Client: How does this minibinder sit on its target, an MmcQ/YjbR family DNA-binding protein?

Target: MATWGEVARIVGELALTSEPSPHDWRVGKKLLAWERPLRPSEREELARNGSQPPEGDILGVRVSDEGVKFALIDDDPGTYFTTPHFDGYPAVLVNLASISARDLEELITEAWLTQAPRKLVQEFLADSR

Starting design: PDDPDESPAERSVRRAMAGEEEDEDEDLSNPYHPESPATYLLRIRRFGENSMMGRILLKVLLQ

This is the structural model for those sequences.
């Protein structure tokens, strides 16, 4: 189980990040992660299909491509999901009540690696600790 | 008029899907390298291939 405080902590440890609005995290100008509650129509669709809509908080997180999005969902569909609204947009929705703090840190770090300026990413990956 | 429920983040999503943000400053946001095989391998090494994210990236790379 992860919290908004943990999201903020993890993001704050990465370079060039900011929170210009509550629960809206950026690296430079690029959207990194954000609070994304389900729209009423999306909750109705999940319920109609026999799924239980998530009861808790939902985090949107950028990913490098649709392949990563679907691999995450396949690996843990109780934690990672999407809606038709995000078809073609490389991001995944996360049930915060279900994700571990370790997995959250990895997910946000990966999001940063995909959105941050190339020089910062190269420095990070070049054994910057 | 603005959508009263549209957050700044959702506005960014909508603009990106409409192709409106691809003209912005690329020296701070150069995304095309995240999809290269070399960049995948570096990220897998960074996370470790037994970590959650390392396993996911490796699975995608080997498709």
């Amino acid at each position: 189980m992860a919290t908004w405080g943990e999201v903020a902590r993890i993001v704050g440890e990465l370079a060039l990040t900011s929170e210009p609005s509550p629960h809206d995290w950026r690296v430079g100008k690029k959207l990194l992660a954000w609070e994304r509650p389900l729209r009423p129509s999306e909750r109705e669709e999940l319920a109609r299909n026999g799924s239980q809509p998530p009861e808790g908080d939902i985090l949107g997180v950028r990913v490098s491509d649709e392949g990563v999005k679907f691999a995450l969902i396949d690996d843990d569909p109780g934690t990672y999901f999407t809606t038709p609204h995000f078809d073609g947009y490389p991001a995944v929705l996360v049930n915060l009540a279900s994700i571990s703090a370790r997995d959250l840190e990895e997910l946000i770090t990966e999001a940063w690696l995909t959105q941050a300026p190339r020089k910062l990413v190269q420095e990070f990956l070049a054994d910057s600790r | 008029p603005d959508d009263p429920d549209e957050s700044p983040a959702e506005r960014s999503v909508r603009r990106a899907m409409a192709g409106e943000e691809e003209d912005e400053d690329e020296d701070l946001s150069n995304p095309y390298h995240p999809e290269s095989p070399a960049t995948y391998l570096l990220r897998i090494r960074r996370f470790g291939e037994n970590s959650m994210m390392g396993r996911i990236l490796l699975k995608v790379l080997l498709q």

Consultant: The binder's first helix lies against target Leu31, Trp34, Phe86 and Tyr89. Its second and third helices cover another patch, including target Val68, Glu106 and Glu110, while a long loop passes target Arg118. All structures and binding changes here are computed predictions, not laboratory measurements.

Client: What does R45E do in the binder's second helix?

Consultant: The modelled interface is essentially unchanged, so the starting design remains the running best. Neither arginine nor glutamate keeps a steady contact here, which may explain why the charge reversal is tolerated.

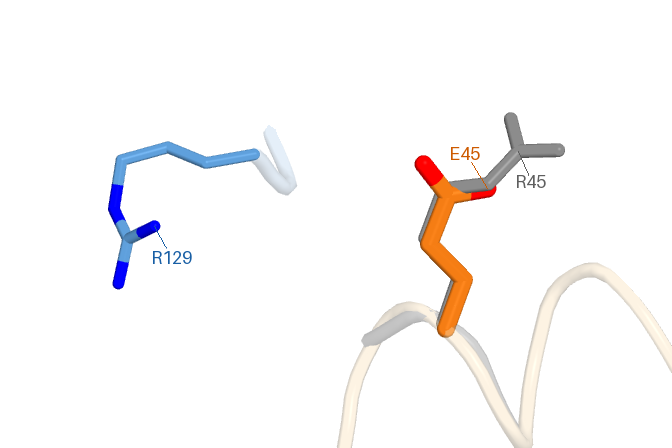
R45E near target Arg129, with the old side chain gray, the new one orange and the target blue. The close-ups each come from a single predicted structure, whose polar contacts are dashed; only those that persist from model to model count as bonds in the text.

Client: And V13I, in the first helix?

Consultant: It makes no appreciable difference, and Val13 stays. Both side chains rest against target Trp34 and Tyr89, with isoleucine trading Phe86 for Leu31. Binder Glu10 loses its hydrogen bond to target Trp34, but the patch seems to accommodate an extra carbon.

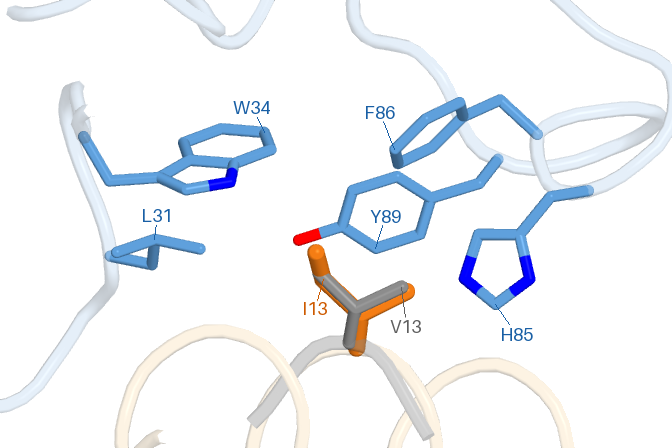
V13I among target Leu31, Trp34, His85, Phe86 and Tyr89.

Client: What about L28V in the loop, with M52K and V60N in the third helix?

Consultant: The modelled interface deteriorates. Lys52 forms salt bridges with target Asp75, Asp76 and Asp103, but lacks Met52's backbone hydrogen bond to target Glu106. Asn60 keeps valine's packing and bonds to target Asp65, while binder Tyr40 loses that partner. Position 28 stays uninvolved. The new polar contacts apparently fail to repay the losses, though no single mutation can be blamed.

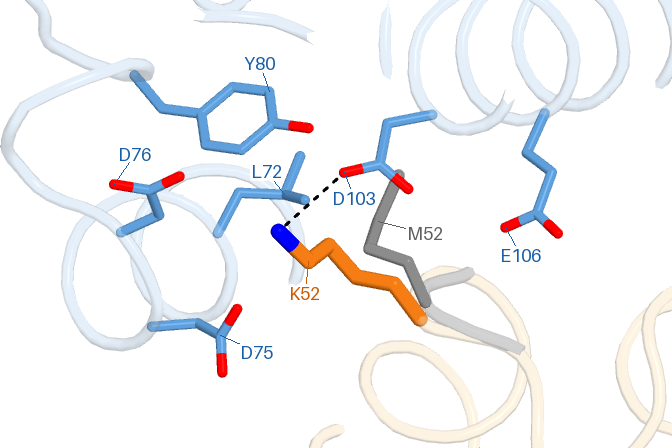
M52K with target Asp75, Asp76, Asp103 and Glu106.

Client: How does S51Y fare, just before the third helix?

Consultant: It causes a large deterioration in the modelled interface. Ser51 only grazes target Glu106, and the mutant cannot be placed reliably. A bulky ring may not fit there, but there are no dependable new contacts to confirm that.

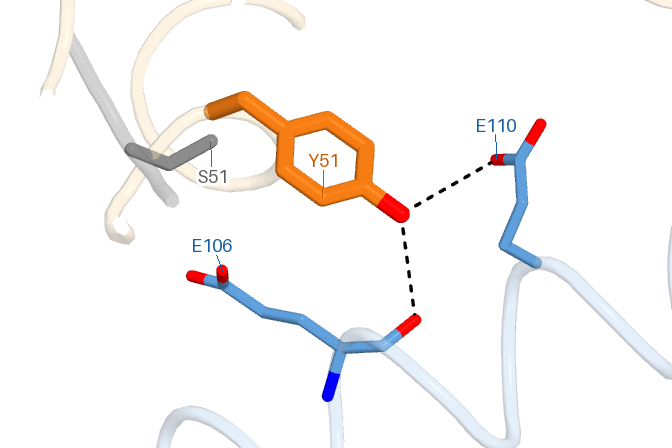
S51Y beside target Glu106 and Glu110.

Client: Suppose A9Y and S12N in the first helix accompany D27L and P31T in the loop?

Consultant: The modelled interface worsens, and the binder shifts. Ala9's backbone hydrogen bond to target Asp24 disappears, along with its packing against Leu31 and Trp34. Ser12 bonds to target Arg26, whereas Asn12 merely brushes it. The loop positions make little contact either way, so disturbed seating of the first helix is a plausible cause.

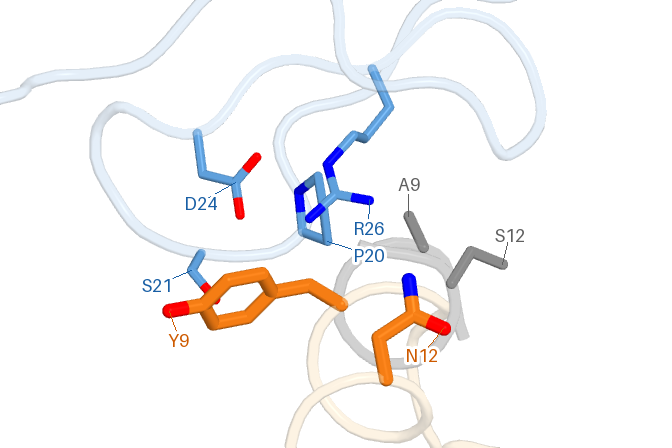
A9Y and S12N near target Asp24 and Arg26, with the old binder laid onto the new pose.

Client: And A9Y with V13L, E24D and V60N?

Consultant: Here too the modelled interface deteriorates. Tyr9 now lies against target Asp24, Leu31 and Trp34, but without alanine's backbone bond, and binder Glu10 and Ser12 lose bonds to target Trp34 and Arg26. Leu13 exchanges target Phe86 for Leu31, loop position 24 loses a faint touch on target Lys29, and Asn60 retains valine's packing. Crowding by tyrosine is possible, though this mutant does not isolate it.

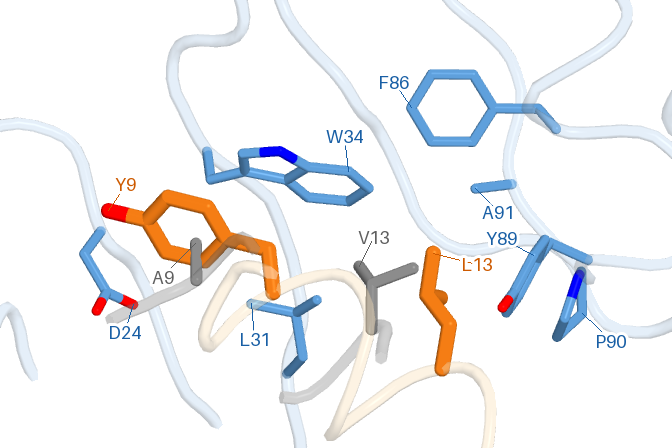
V13L and A9Y with target Asp24, Leu31, Trp34, Phe86 and Tyr89.

Client: What happens with L57K in the third helix?

Consultant: The modelled interface deteriorates sharply. Lysine touches target Glu110 as leucine does, and even adds a salt bridge. However, binder Tyr40 and Arg43 lose hydrogen bonds to target Asp65 and Ser64, and binder Val60 leaves target Gly67. Leucine probably supports the surrounding fit in a way that a flexible, charged side chain cannot.

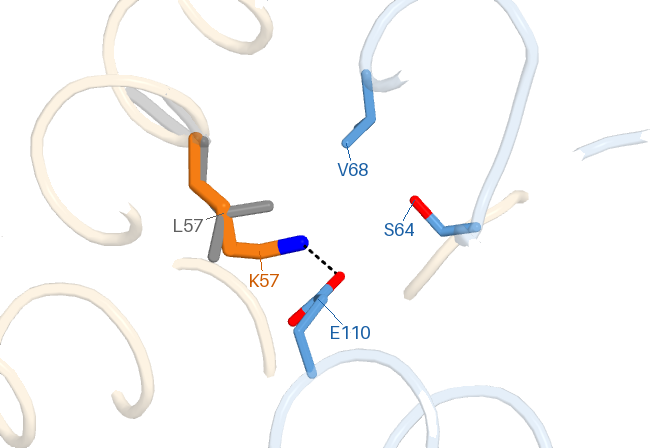
L57K with target Ser64, Val68 and Glu110.

Client: How about A9L, Y40A, L42F and I56L, spanning all three helices?

Consultant: The modelled interface is far poorer, with no trustworthy placement. The original residues all meet the target: Ala9 at Trp34, Tyr40 at Asp65 and Val68, Leu42 at Leu125, and Ile56 around Ala71 and Leu72. Alanine cannot supply tyrosine's hydroxyl or ring, but any of these mutations could contribute.

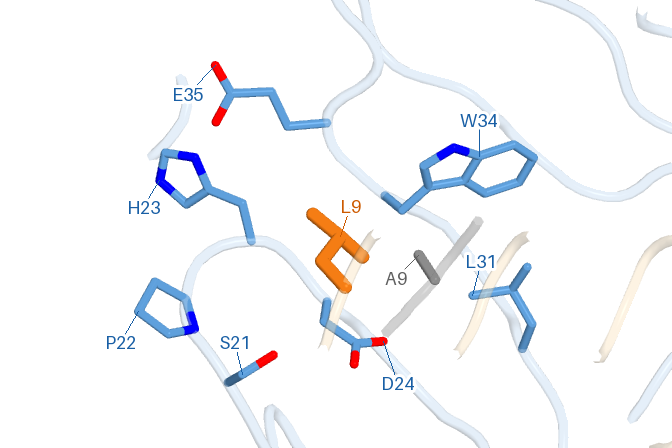
A9L near target Asp24, Leu31 and Trp34.

Client: What of S29Q in the loop, F47Y in the second helix and I56W in the third?

Consultant: That combination worsens the modelled interface, leaving the starting design as the running best. Tyr47 gains a hydrogen bond to target Glu110 but loses phenylalanine's contact with Leu113. Trp56 reaches target Val68 while giving up Leu72 and Asp75, and position 29 stays out of contact. The binder shifts, and its Tyr40 and Arg43 lose hydrogen bonds, suggesting that the larger side chains fit poorly.

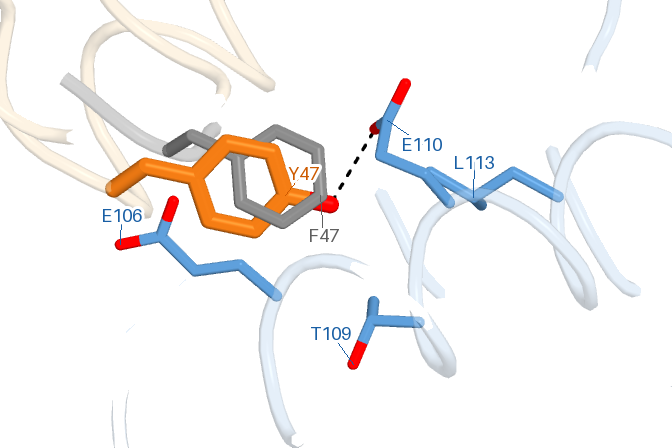
F47Y among target Glu106, Thr109, Glu110 and Leu113.

Client: What does E35L do in the loop?

Consultant: The modelled interface improves, and this mutant becomes the running best. Glu35 hardly reaches target Ser64 and Asp65, whereas leucine settles against both. Elsewhere, binder Tyr32 meets target Gln122, and binder Arg43 loses packing against target Glu110. Removing a negative charge beside an aspartate may help, as may the closer fit.

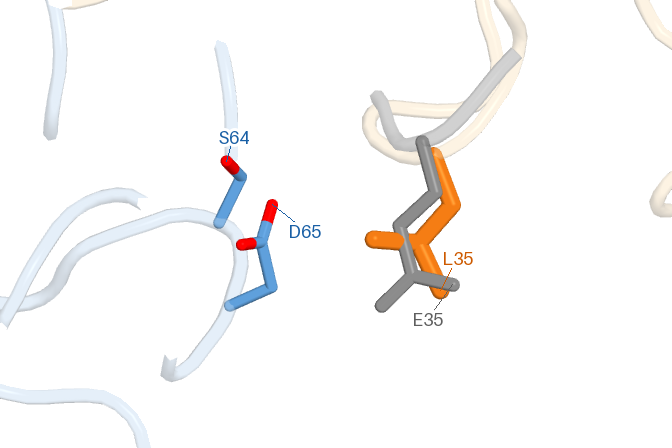
E35L beside target Ser64 and Asp65.

Client: On that background, what about S12A, V13I, L35N and N50K?

Consultant: The modelled interface holds about level, so none is kept. Ala12 retains contact with target Leu31 but loses serine's bond to Arg26, Ile13 again swaps target Phe86 for Leu31, and position 50 has no lasting partner. Asn35 replaces leucine's packing with a hydrogen bond to the backbone of target Ser64. This hints that losing the charge at position 35 matters more than gaining a hydrophobic group.

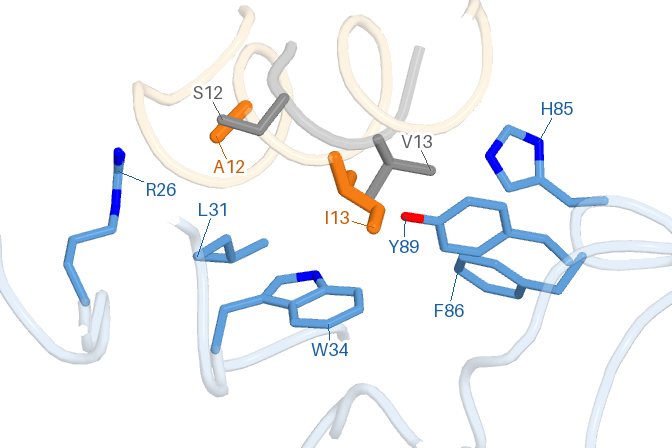
V13I and S12A with target Arg26, Leu31, Trp34, Phe86 and Tyr89.

Client: And the loop mutation E26D?

Consultant: There is no real change, and it is set aside. Neither acid holds on to the target, so shortening it seems to matter little, although binder Met17 picks up target Phe86.

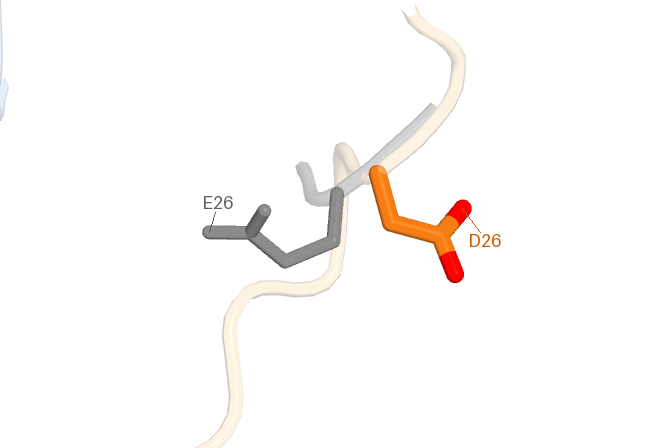
E26D, with no target residue close enough to draw.

Client: What comes of P8D, early in the first helix?

Consultant: The modelled interface stays much the same, and Pro8 remains. Proline's backbone bond to target Arg26 gives way to a hydrogen bond with target Ser21. The new aspartate also sits near target Asp24, so repulsion may offset any benefit.

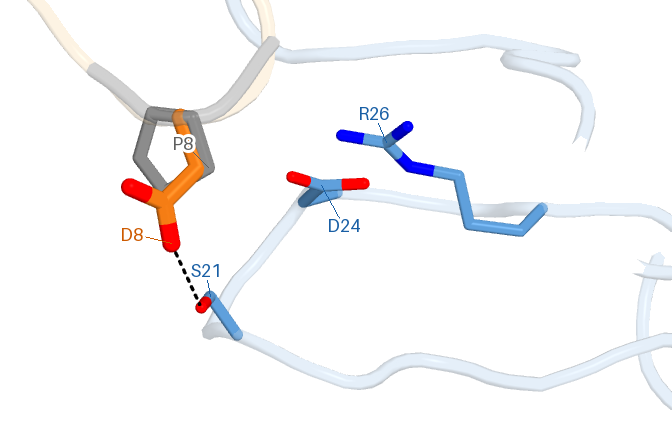
P8D with target Ser21, Asp24 and Arg26.

Client: How do P37R, R45E and R46A fare together in the second helix?

Consultant: They improve the modelled interface and join E35L in the running best. Arg46 lies against target Phe124 and Leu125, while Ala46 only skims Leu125 and Ser128. Glu45 brushes target Arg129, position 37 makes no steady contact, and binder Tyr40 gains a hydrogen bond to target Ser64. Trimming Arg46 might let the helix settle, but the contacts do not clearly explain the gain, and R45E alone is neutral on the starting design.

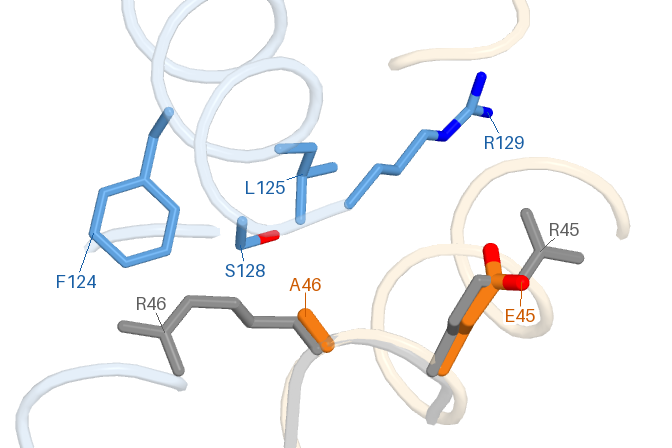
R46A and R45E near target Phe124, Leu125, Ser128 and Arg129.

Client: What about S7P, E26D and L28P in the loops, plus T39G in the second helix?

Consultant: The modelled interface improves, and all four are carried forward. None of these positions steadily touches the target, before or after. Instead, binder Asp25 and Asn30 engage target Arg118, and binder Arg43 regains its packing against target Glu110, while binder Pro34, Tyr40 and Leu42 lose contact with target Arg118, Ser64 and Leu125, respectively. Proline restricts a backbone and glycine loosens it, so an indirect effect on shape is plausible.

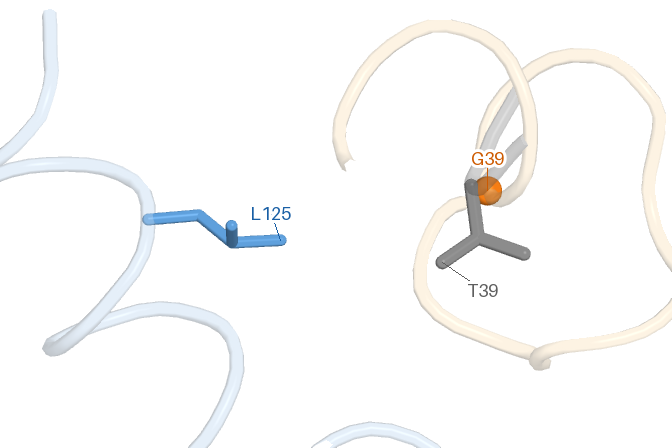
T39G near target Leu125.

Client: And A9V with D25W in the loop and M53R in the third helix?

Consultant: The modelled interface deteriorates greatly, so these are dropped. Val9 loses alanine's backbone bond to target Asp24 and its contact with Leu31. Trp25 still touches target Arg118 but no longer bonds to its backbone. Arg53 gains a salt bridge to target Glu110 while surrendering methionine's packing against Leu107. Any of these losses could matter.

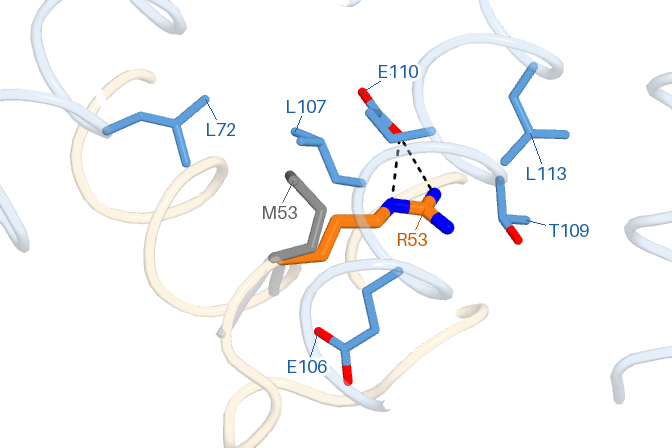
M53R with target Glu106, Leu107 and Glu110.

Client: Which design comes out best overall?

Consultant: The one carrying S7P, E26D, L28P, E35L, P37R, T39G, R45E and R46A. Its interface is confidently predicted and, as modelled, greatly improved over the start.

Final design: PDDPDEPPAERSVRRAMAGEEEDEDDDPSNPYHPLSRAGYLLRIEAFGENSMMGRILLKVLLQ

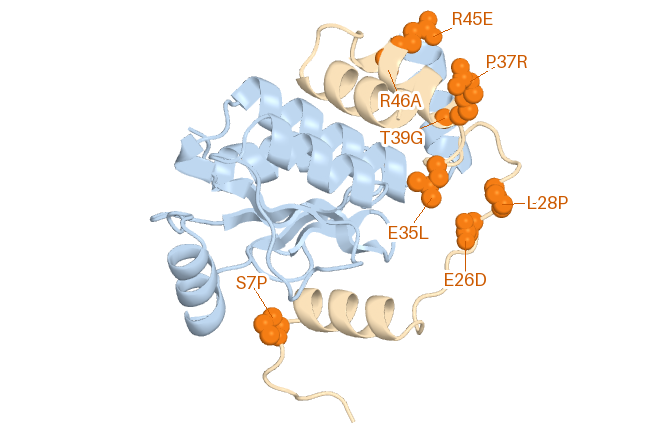
The final complex, with the target pale blue, the binder pale orange and side chains that differ from the start as orange spheres.

Client: So what does this target want from a binder?

Consultant: In the binder's first helix, the predictions favor a small Ala9 against target Leu31 and Trp34, an acidic Glu10 facing target Arg36 and Arg39, and valine or isoleucine at position 13 on the aromatic patch. In the loop, they favor an uncharged residue at position 35 beside target Asp65, with binder Asp25 reaching target Arg118.

Across the other helices, the favored design keeps Tyr40 and Arg43 hydrogen-bonded to target Asp65 and Ser64. Hydrophobic Phe47, Met53 and Leu57 surround target Glu110, Ile56 and Val60 cover the target helix from Gly67 to Asp75, and basic Arg55 and Lys59 pair with target Asp75 and Asp74.

The predictions argue against tyrosine at binder position 51 and, from combined mutants only, larger residues at positions 9 and 56. They also discourage trading the third helix's hydrophobic side chains for positive charges, even where the target offers a salt bridge.